Client: The target is a toxin from Microcystis, or possibly one domain of it: MPPAPLDKGGADRRGDLKVFNTYLLIRLRILNKIKWLAINFEQITPLPLTREWSGFYKLRVGDYRVIYEFDRESRIIIIVRVGHRSEVYD

The starting binder is this nanobody: QVQLVESGGGLVQAGGSLKVSCAASGRTSSIYTMAWFRQAPGKEREFVSGIDRDGSTDYADSVKGRFTISRDNTKNTVSLQMDSLKPEDTAVYYCAADVDPGDITTDESEYDYWGQGTQVTVSS

Computed backbone of the complex, before any changes:
Amino acid sequence: MPPAPLDKGGADRRGDLKVFNTYLLIRLRILNKIKWLAINFEQITPLPLTREWSGFYKLRVGDYRVIYEFDRESRIIIIVRVGHRSEVYD
Amino acid sequence: QVQLVESGGGLVQAGGSLKVSCAASGRTSSIYTMAWFRQAPGKEREFVSGIDRDGSTDYADSVKGRFTISRDNTKNTVSLQMDSLKPEDTAVYYCAADVDPGDITTDESEYDYWGQGTQVTVSS
């Protein structure tokens, strides 16, 4: 039985909980930053990308990037890619 | 994993010239912009100059006309030629790399990799 999704109850084993919490914290930071972007978008200056990524924008979350586009008329933000800075533009 | 190593710092008399260089190694194909920052004792680190993949450059007002940034993509090296040096140019000079496709930014928080710095001292 895989411990991570079923083993939130497996938090009694300190090693498994520490590894699971680290993984969850990175994912939650990214999700929280995306929520922040959405809530505050009208007050944010989007950070544009250039060259082959022209028309897209970046949101920095530590070593990770959220690549997105938006339409102000429809008030939609589209998340195009999420990834580590070392590979997200590949 | 990009490593940046500066070289060429030293002591020079006011009005003199000095060239500092930055060698990049590792996954250097991910670098879009290379830049120089400097930090004088007791001051905040400030942008000096930057150069992108297309050869576009930018300079802080305080160094325009005296400093020239250049980039050799075949050697993954960026150099800063500093002419007409003033005592106010005395600082540790840092090389930095930005991996995001974008315009040259003066915001140090946008730079992903940093070198150890090289000391430049301009005596009066």

Consultant: Every structure and outcome here comes from computational prediction rather than laboratory measurement.

Client: The first mutant is V to W at position 99, numbering sequentially along the chain. In the binder's CDR3, V99 only grazes the target's R65, R85 and Y89. Gain, loss or no change?

Consultant: A large predicted loss, with no reliable bound arrangement. Tryptophan probably needs more room than this spot offers, even though valine makes little contact.

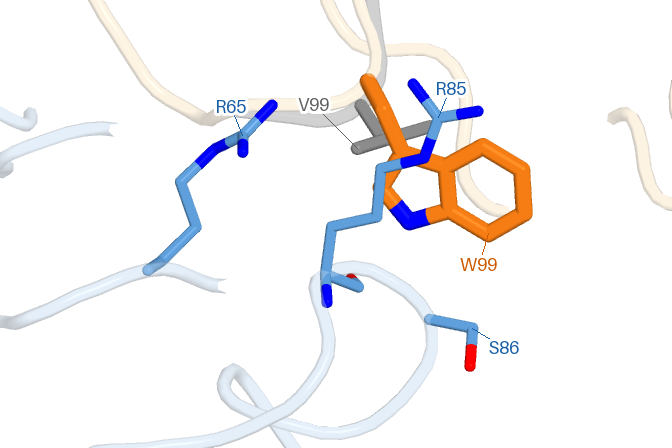
V to W at position 99 near the target's R65, R85 and S86, with the old side chain gray, the new one orange and target residues blue. Throughout, dashed lines are the polar contacts of just the one model drawn; some don't hold up in repeat predictions, and the text doesn't count them.

Client: Next come Y to I at position 32, P to I at 101 and G to M at 102. Y32, in CDR1, rests against the target's R51 and hydrogen-bonds to E52. P101 lies against W53 and Y89, and the backbones of P101 and G102 both hydrogen-bond to T50. Is binding lost?

Consultant: Yes, predicted binding declines sharply, and the model cannot place the binder convincingly. Replacing rigid proline and flexible glycine could distort the backbone that meets T50, but the three effects cannot be separated.

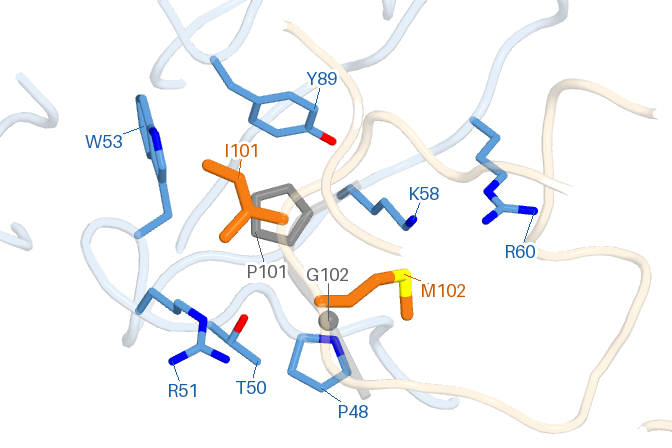
P to I at 101 and G to M at 102, with the target's T50, W53 and Y89.

Client: Take D to E at position 100, G to L at 102 and E to Q at 110. D100 forms salt bridges with the target's K58, R60 and R65 and hydrogen-bonds to Y89. G102 bonds to T50, and E110 pairs with K58 and R60. Is this a better binder than the incumbent, our best design so far?

Consultant: No, it's predicted to be far poorer, without a trustworthy docking. Glutamate keeps the charge at 100 but may overreach, glutamine gives up a charge, and leucine adds bulk. Any of these could contribute.

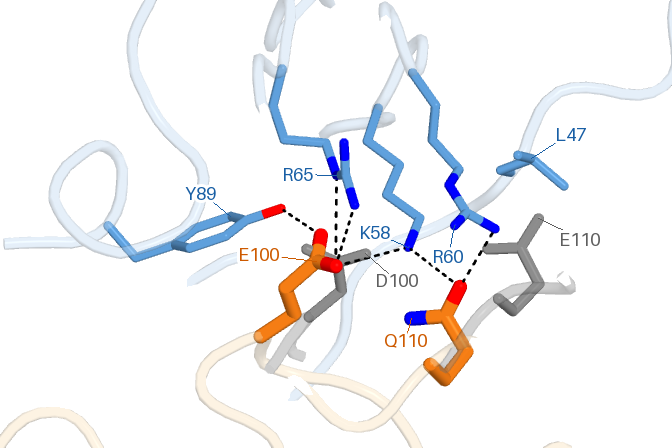
D to E at 100 and E to Q at 110, with the target's K58, R60 and R65.

Client: Does Y to N at position 32, removing the ring that meets the target's R51 and E52, undermine what the incumbent does well?

Consultant: No, it builds on it in the prediction, and this mutant becomes the incumbent. N32 only brushes R51, and the E52 bond is gone, so the contacts don't explain the gain. A small polar residue may simply sit more comfortably there.

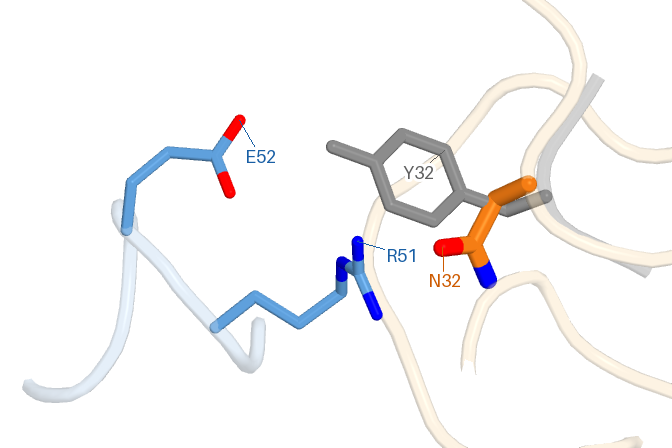
Y to N at 32, beside the target's R51 and E52.

Client: Now V to W at position 99, P to F at 101 and D to Y at 103. V99 skims the target's R85 and Y89, P101 meets T50, W53 and Y89, and D103 just reaches T50. Any binding benefit?

Consultant: None. It's a severe predicted liability, leaving no dependable complex. Three aromatic rings may overcrowd the loop, though W99 alone was already enough to lose the fit in the starting design.

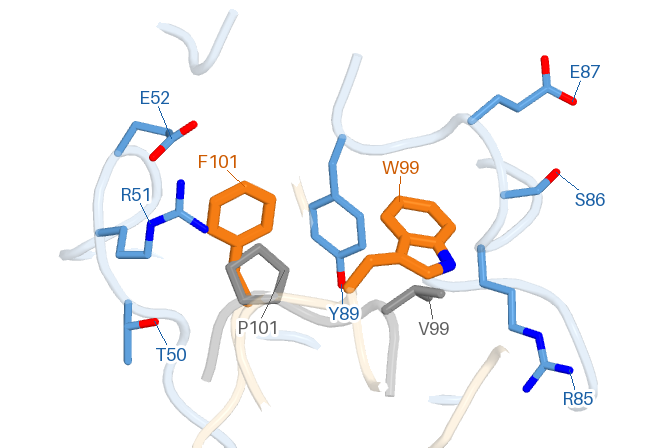
P to F at 101 and V to W at 99, with the target's T50, R85 and Y89.

Client: Consider D to F at position 100, P to F at 101 and E to W at 110. Both acids pair with the target's K58 and R60, D100 also with R65, and the proline sits against W53 and Y89. How should this mutant rank?

Consultant: Far below the incumbent in predicted binding, with its placement uncertain. It removes two negative charges facing a positive patch while adding considerable bulk. Either could hurt, and no substitution is isolated.

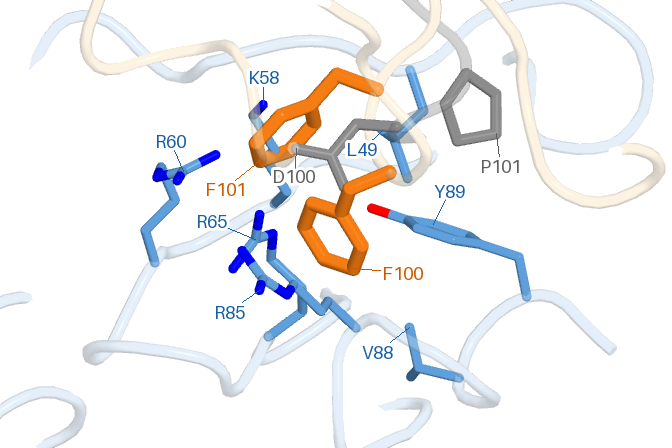
D to F at 100 and P to F at 101, laid onto the earlier design's pose near the target's K58, R60, R65 and Y89.

Client: What about only P to V at position 101, where proline touches the target's W53 and Y89 and bonds backbone to backbone with T50? Gain, loss or no change?

Consultant: A large predicted loss, and no credible binding mode remains. Valine is similar in size and also nonpolar, so proline's ring itself seems important. It probably shapes the backbone for T50 while fitting against the aromatic residues.

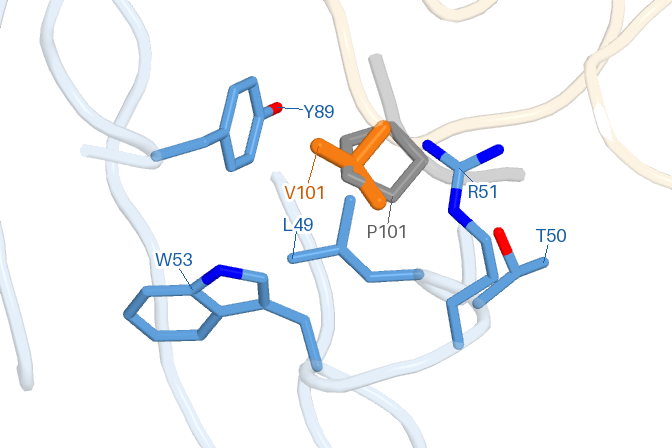
P to V at 101, with the target's L49, T50, W53 and Y89.

Client: Next are D to E at position 54, D to S at 103 and E to L at 110. D54, in CDR2, has a salt bridge to the target's R51, D103 grazes T50, and E110 has salt bridges to K58 and R60. Is binding lost?

Consultant: No, it's predicted to improve, making this the incumbent. E54 and S103 only skim R51 and T50, respectively. L110 nestles against L47 and R60, and its backbone hydrogen-bonds to R60, while the binder's D112 loses a backbone bond to R85. Nonpolar contact with L47 and the arginine's carbon stem may outweigh the lost salt bridges, although the credit belongs to the set.

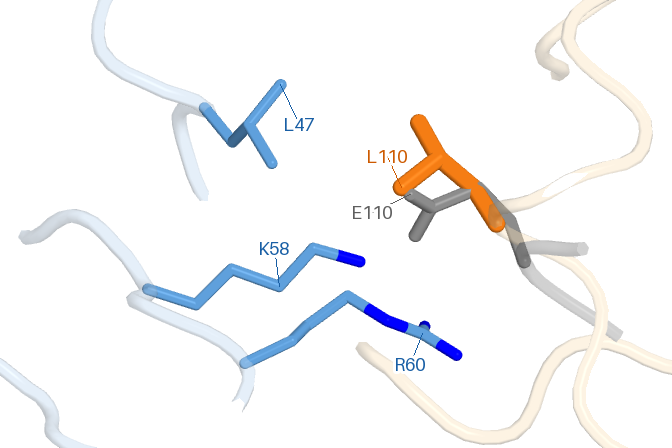
E to L at 110, with the target's L47, K58 and R60.

Client: Take D to Y at position 98, V to D at 99 and S to L at 103. D98 has slight contact with the target's K58, V99 now leans on R85, and S103 brushes T50. Is this the better binder?

Consultant: No, it's much poorer in the prediction, which finds no settled complex. An acid near R85 might look attractive, but valine's compact shape may matter more. The other two substitutions could equally be responsible.

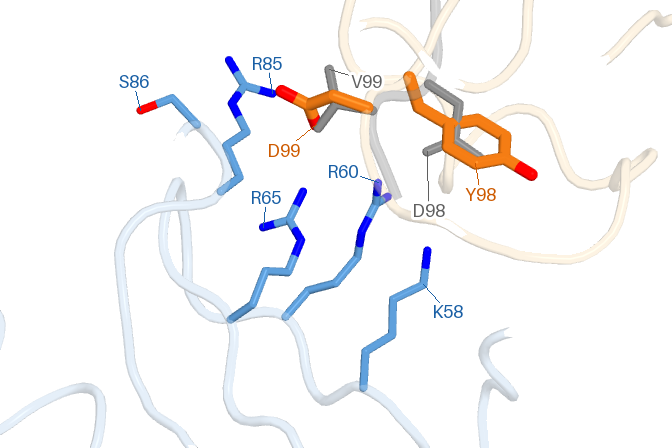
V to D at 99 and D to Y at 98, with the target's K58, R65 and R85.

Client: Now E to R at position 54, G to F at 102 and L to E at 110. E54 grazes the target's R51, G102 bonds to T50, and L110 contacts L47 and R60. Does this undermine the incumbent?

Consultant: Yes, badly, according to the model, which cannot dock it reliably. Arginine could repel R51, phenylalanine could crowd the loop, and leucine's packing is surrendered. Earlier designs dock with E110, so that substitution is unlikely to be the whole explanation.

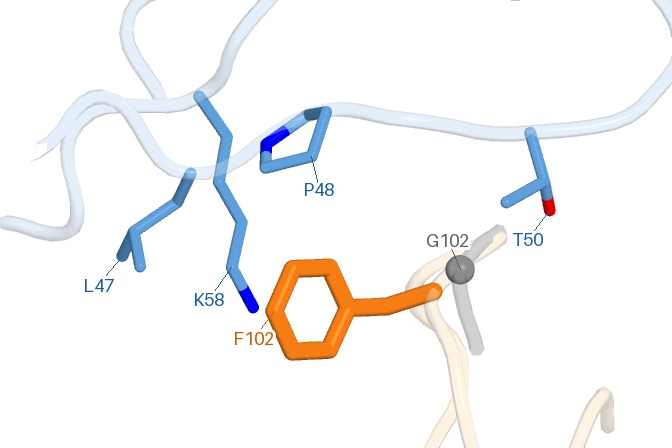
G to F at 102, with the target's L47, P48, T50 and K58.

Client: Any binding benefit from S to T at position 109, a CDR3 residue that only just reaches the target's R60?

Consultant: No predicted benefit, no harm, and the incumbent stays. Threonine makes the same marginal contact, so its extra methyl group apparently finds nothing to grip or clash with.

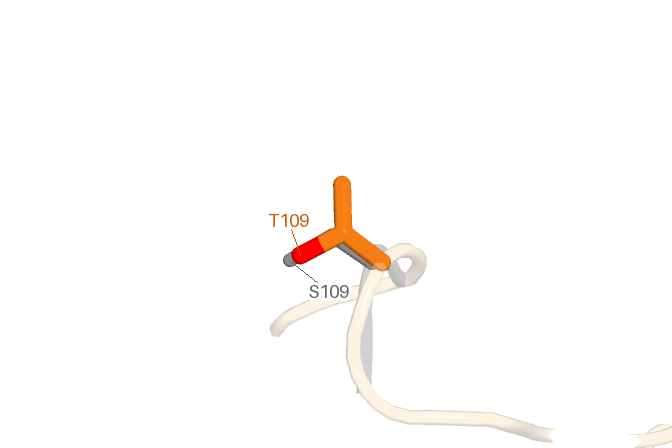
S to T at 109, with no target residue close enough to be drawn.

Client: How should L to A at position 110 rank, given that leucine lies against the target's L47 and R60?

Consultant: Far below the incumbent in predicted binding, with no convincing placement. This isolates the leucine side chain. Alanine is probably too short either to pack as leucine does or to reach the charges as glutamate did.

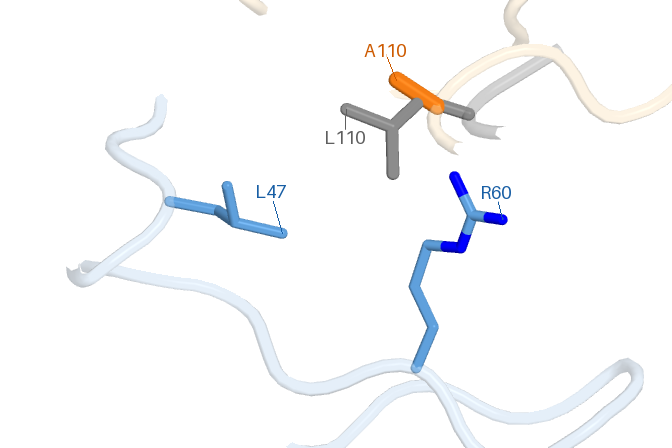
L to A at 110, beside the target's L47 and R60.

Client: Next is N to V at position 32. In the incumbent, N32 now hydrogen-bonds to the target's R51. Gain, loss or no change?

Consultant: A predicted loss. V32 makes no lasting contact with the target, and a new salt bridge from the binder's E54 to R51 doesn't compensate. Valine's side chain cannot hydrogen-bond. Since asparagine also beats tyrosine, the preference seems to be for something both small and polar.

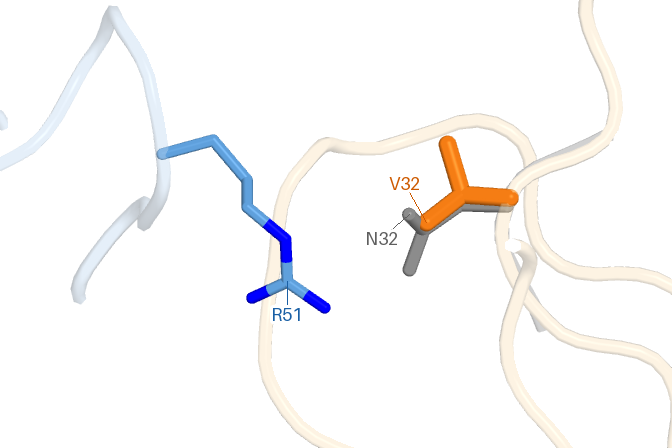
N to V at 32, beside the target's R51.

Client: Consider E to D at position 54, G to S at 102 and S to P at 103. E54 skims the target's R51, G102's backbone bonds to T50, and S103 brushes T50. Is binding lost?

Consultant: No, it's gained in the prediction, and this becomes the incumbent. D54 still only skims R51, but S102 hydrogen-bonds to K58 and P103 settles against P48 and T50. The binder's P101 adds a backbone bond to T50, while its Y113 stops packing against R85. Serine may be small enough to fit while offering a hydroxyl, and proline may stiffen the loop, though this mutant cannot divide the credit.

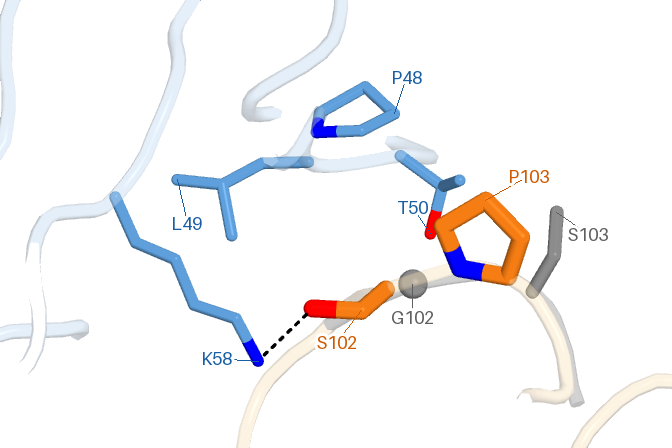
G to S at 102 and S to P at 103, with the target's P48, T50 and K58.

Client: With P to D at position 103, replacing the ring that rests on the target's P48 and T50, is the binder better than the incumbent?

Consultant: No, it's predicted to be poorer. D103 hardly reaches T50 and loses the packing on P48. This isolates proline's advantage over the original aspartate, probably a combination of nonpolar contact and backbone restraint.

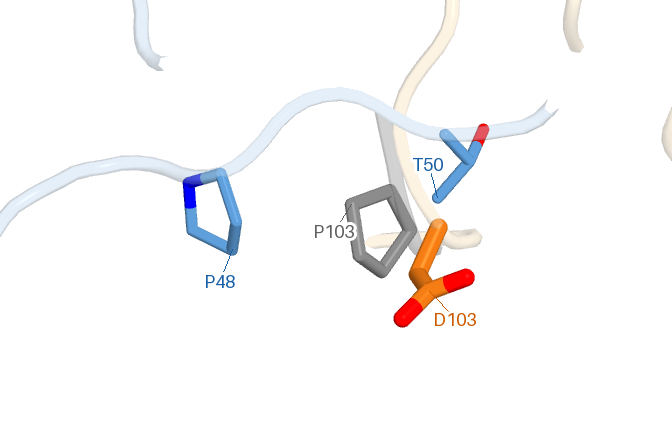
P to D at 103, beside the target's P48 and T50.

Client: Take R to K at position 27, D to L at 100 and L to I at 110. R27, in CDR1, hydrogen-bonds to the backbone of the target's S86. D100 engages K58, R60, R65 and Y89, and L110 meets L47 and R60. Does this undermine the incumbent?

Consultant: Yes, predicted binding falls steeply, and no reliable complex emerges. Removing the acid from that positive cluster is the likeliest cause, but the two conservative substitutions aren't cleared.

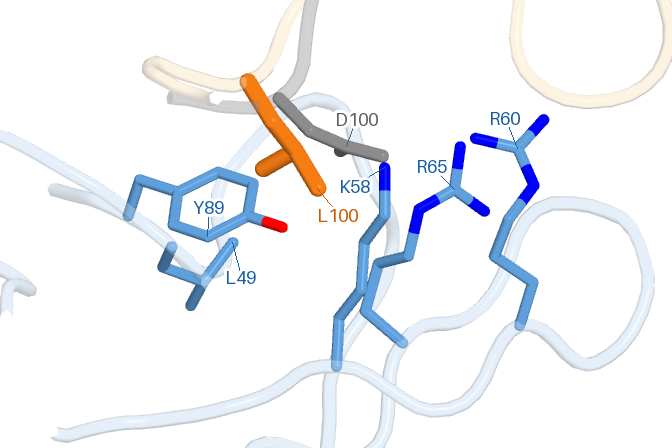
D to L at 100, laid onto the earlier design's pose near the target's K58, R60, R65 and Y89.

Client: Which design is best overall?

Consultant: The incumbent, carrying Y to N at position 32, G to S at 102, D to P at 103 and E to L at 110, with 54 back to aspartate. Its predicted binding is far better than the start's, with moderate confidence in the interface: QVQLVESGGGLVQAGGSLKVSCAASGRTSSINTMAWFRQAPGKEREFVSGIDRDGSTDYADSVKGRFTISRDNTKNTVSLQMDSLKPEDTAVYYCAADVDPSPITTDESLYDYWGQGTQVTVSS

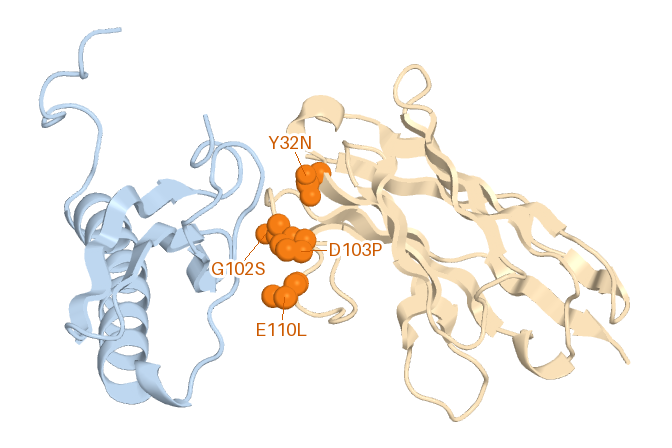
The final complex, with the target pale blue, the binder pale orange and side chains that differ from the start as orange spheres.

Client: What does this target want from a binder?

Consultant: The predictions favor an interface carried mainly by CDR3. The binder's acidic D100 and D112 face the target's positive K58, R60, R65 and R85, although D100 is only ever replaced alongside other residues and D112 never is. Prolines at 101 and 103 suit the target's stretch from P48 to W53, with P101 also meeting Y89. Between them, small polar S102 reaches K58. Leucine at 110 fits against L47 and R60, compact valine at 99 against R85, and asparagine at 32 beside R51.

The predictions disfavor tryptophan at 99, replacing either proline, alanine at 110 and valine at 32. Bulky residues at 102 and replacements for D100 also look risky, though that evidence comes only from combined substitutions.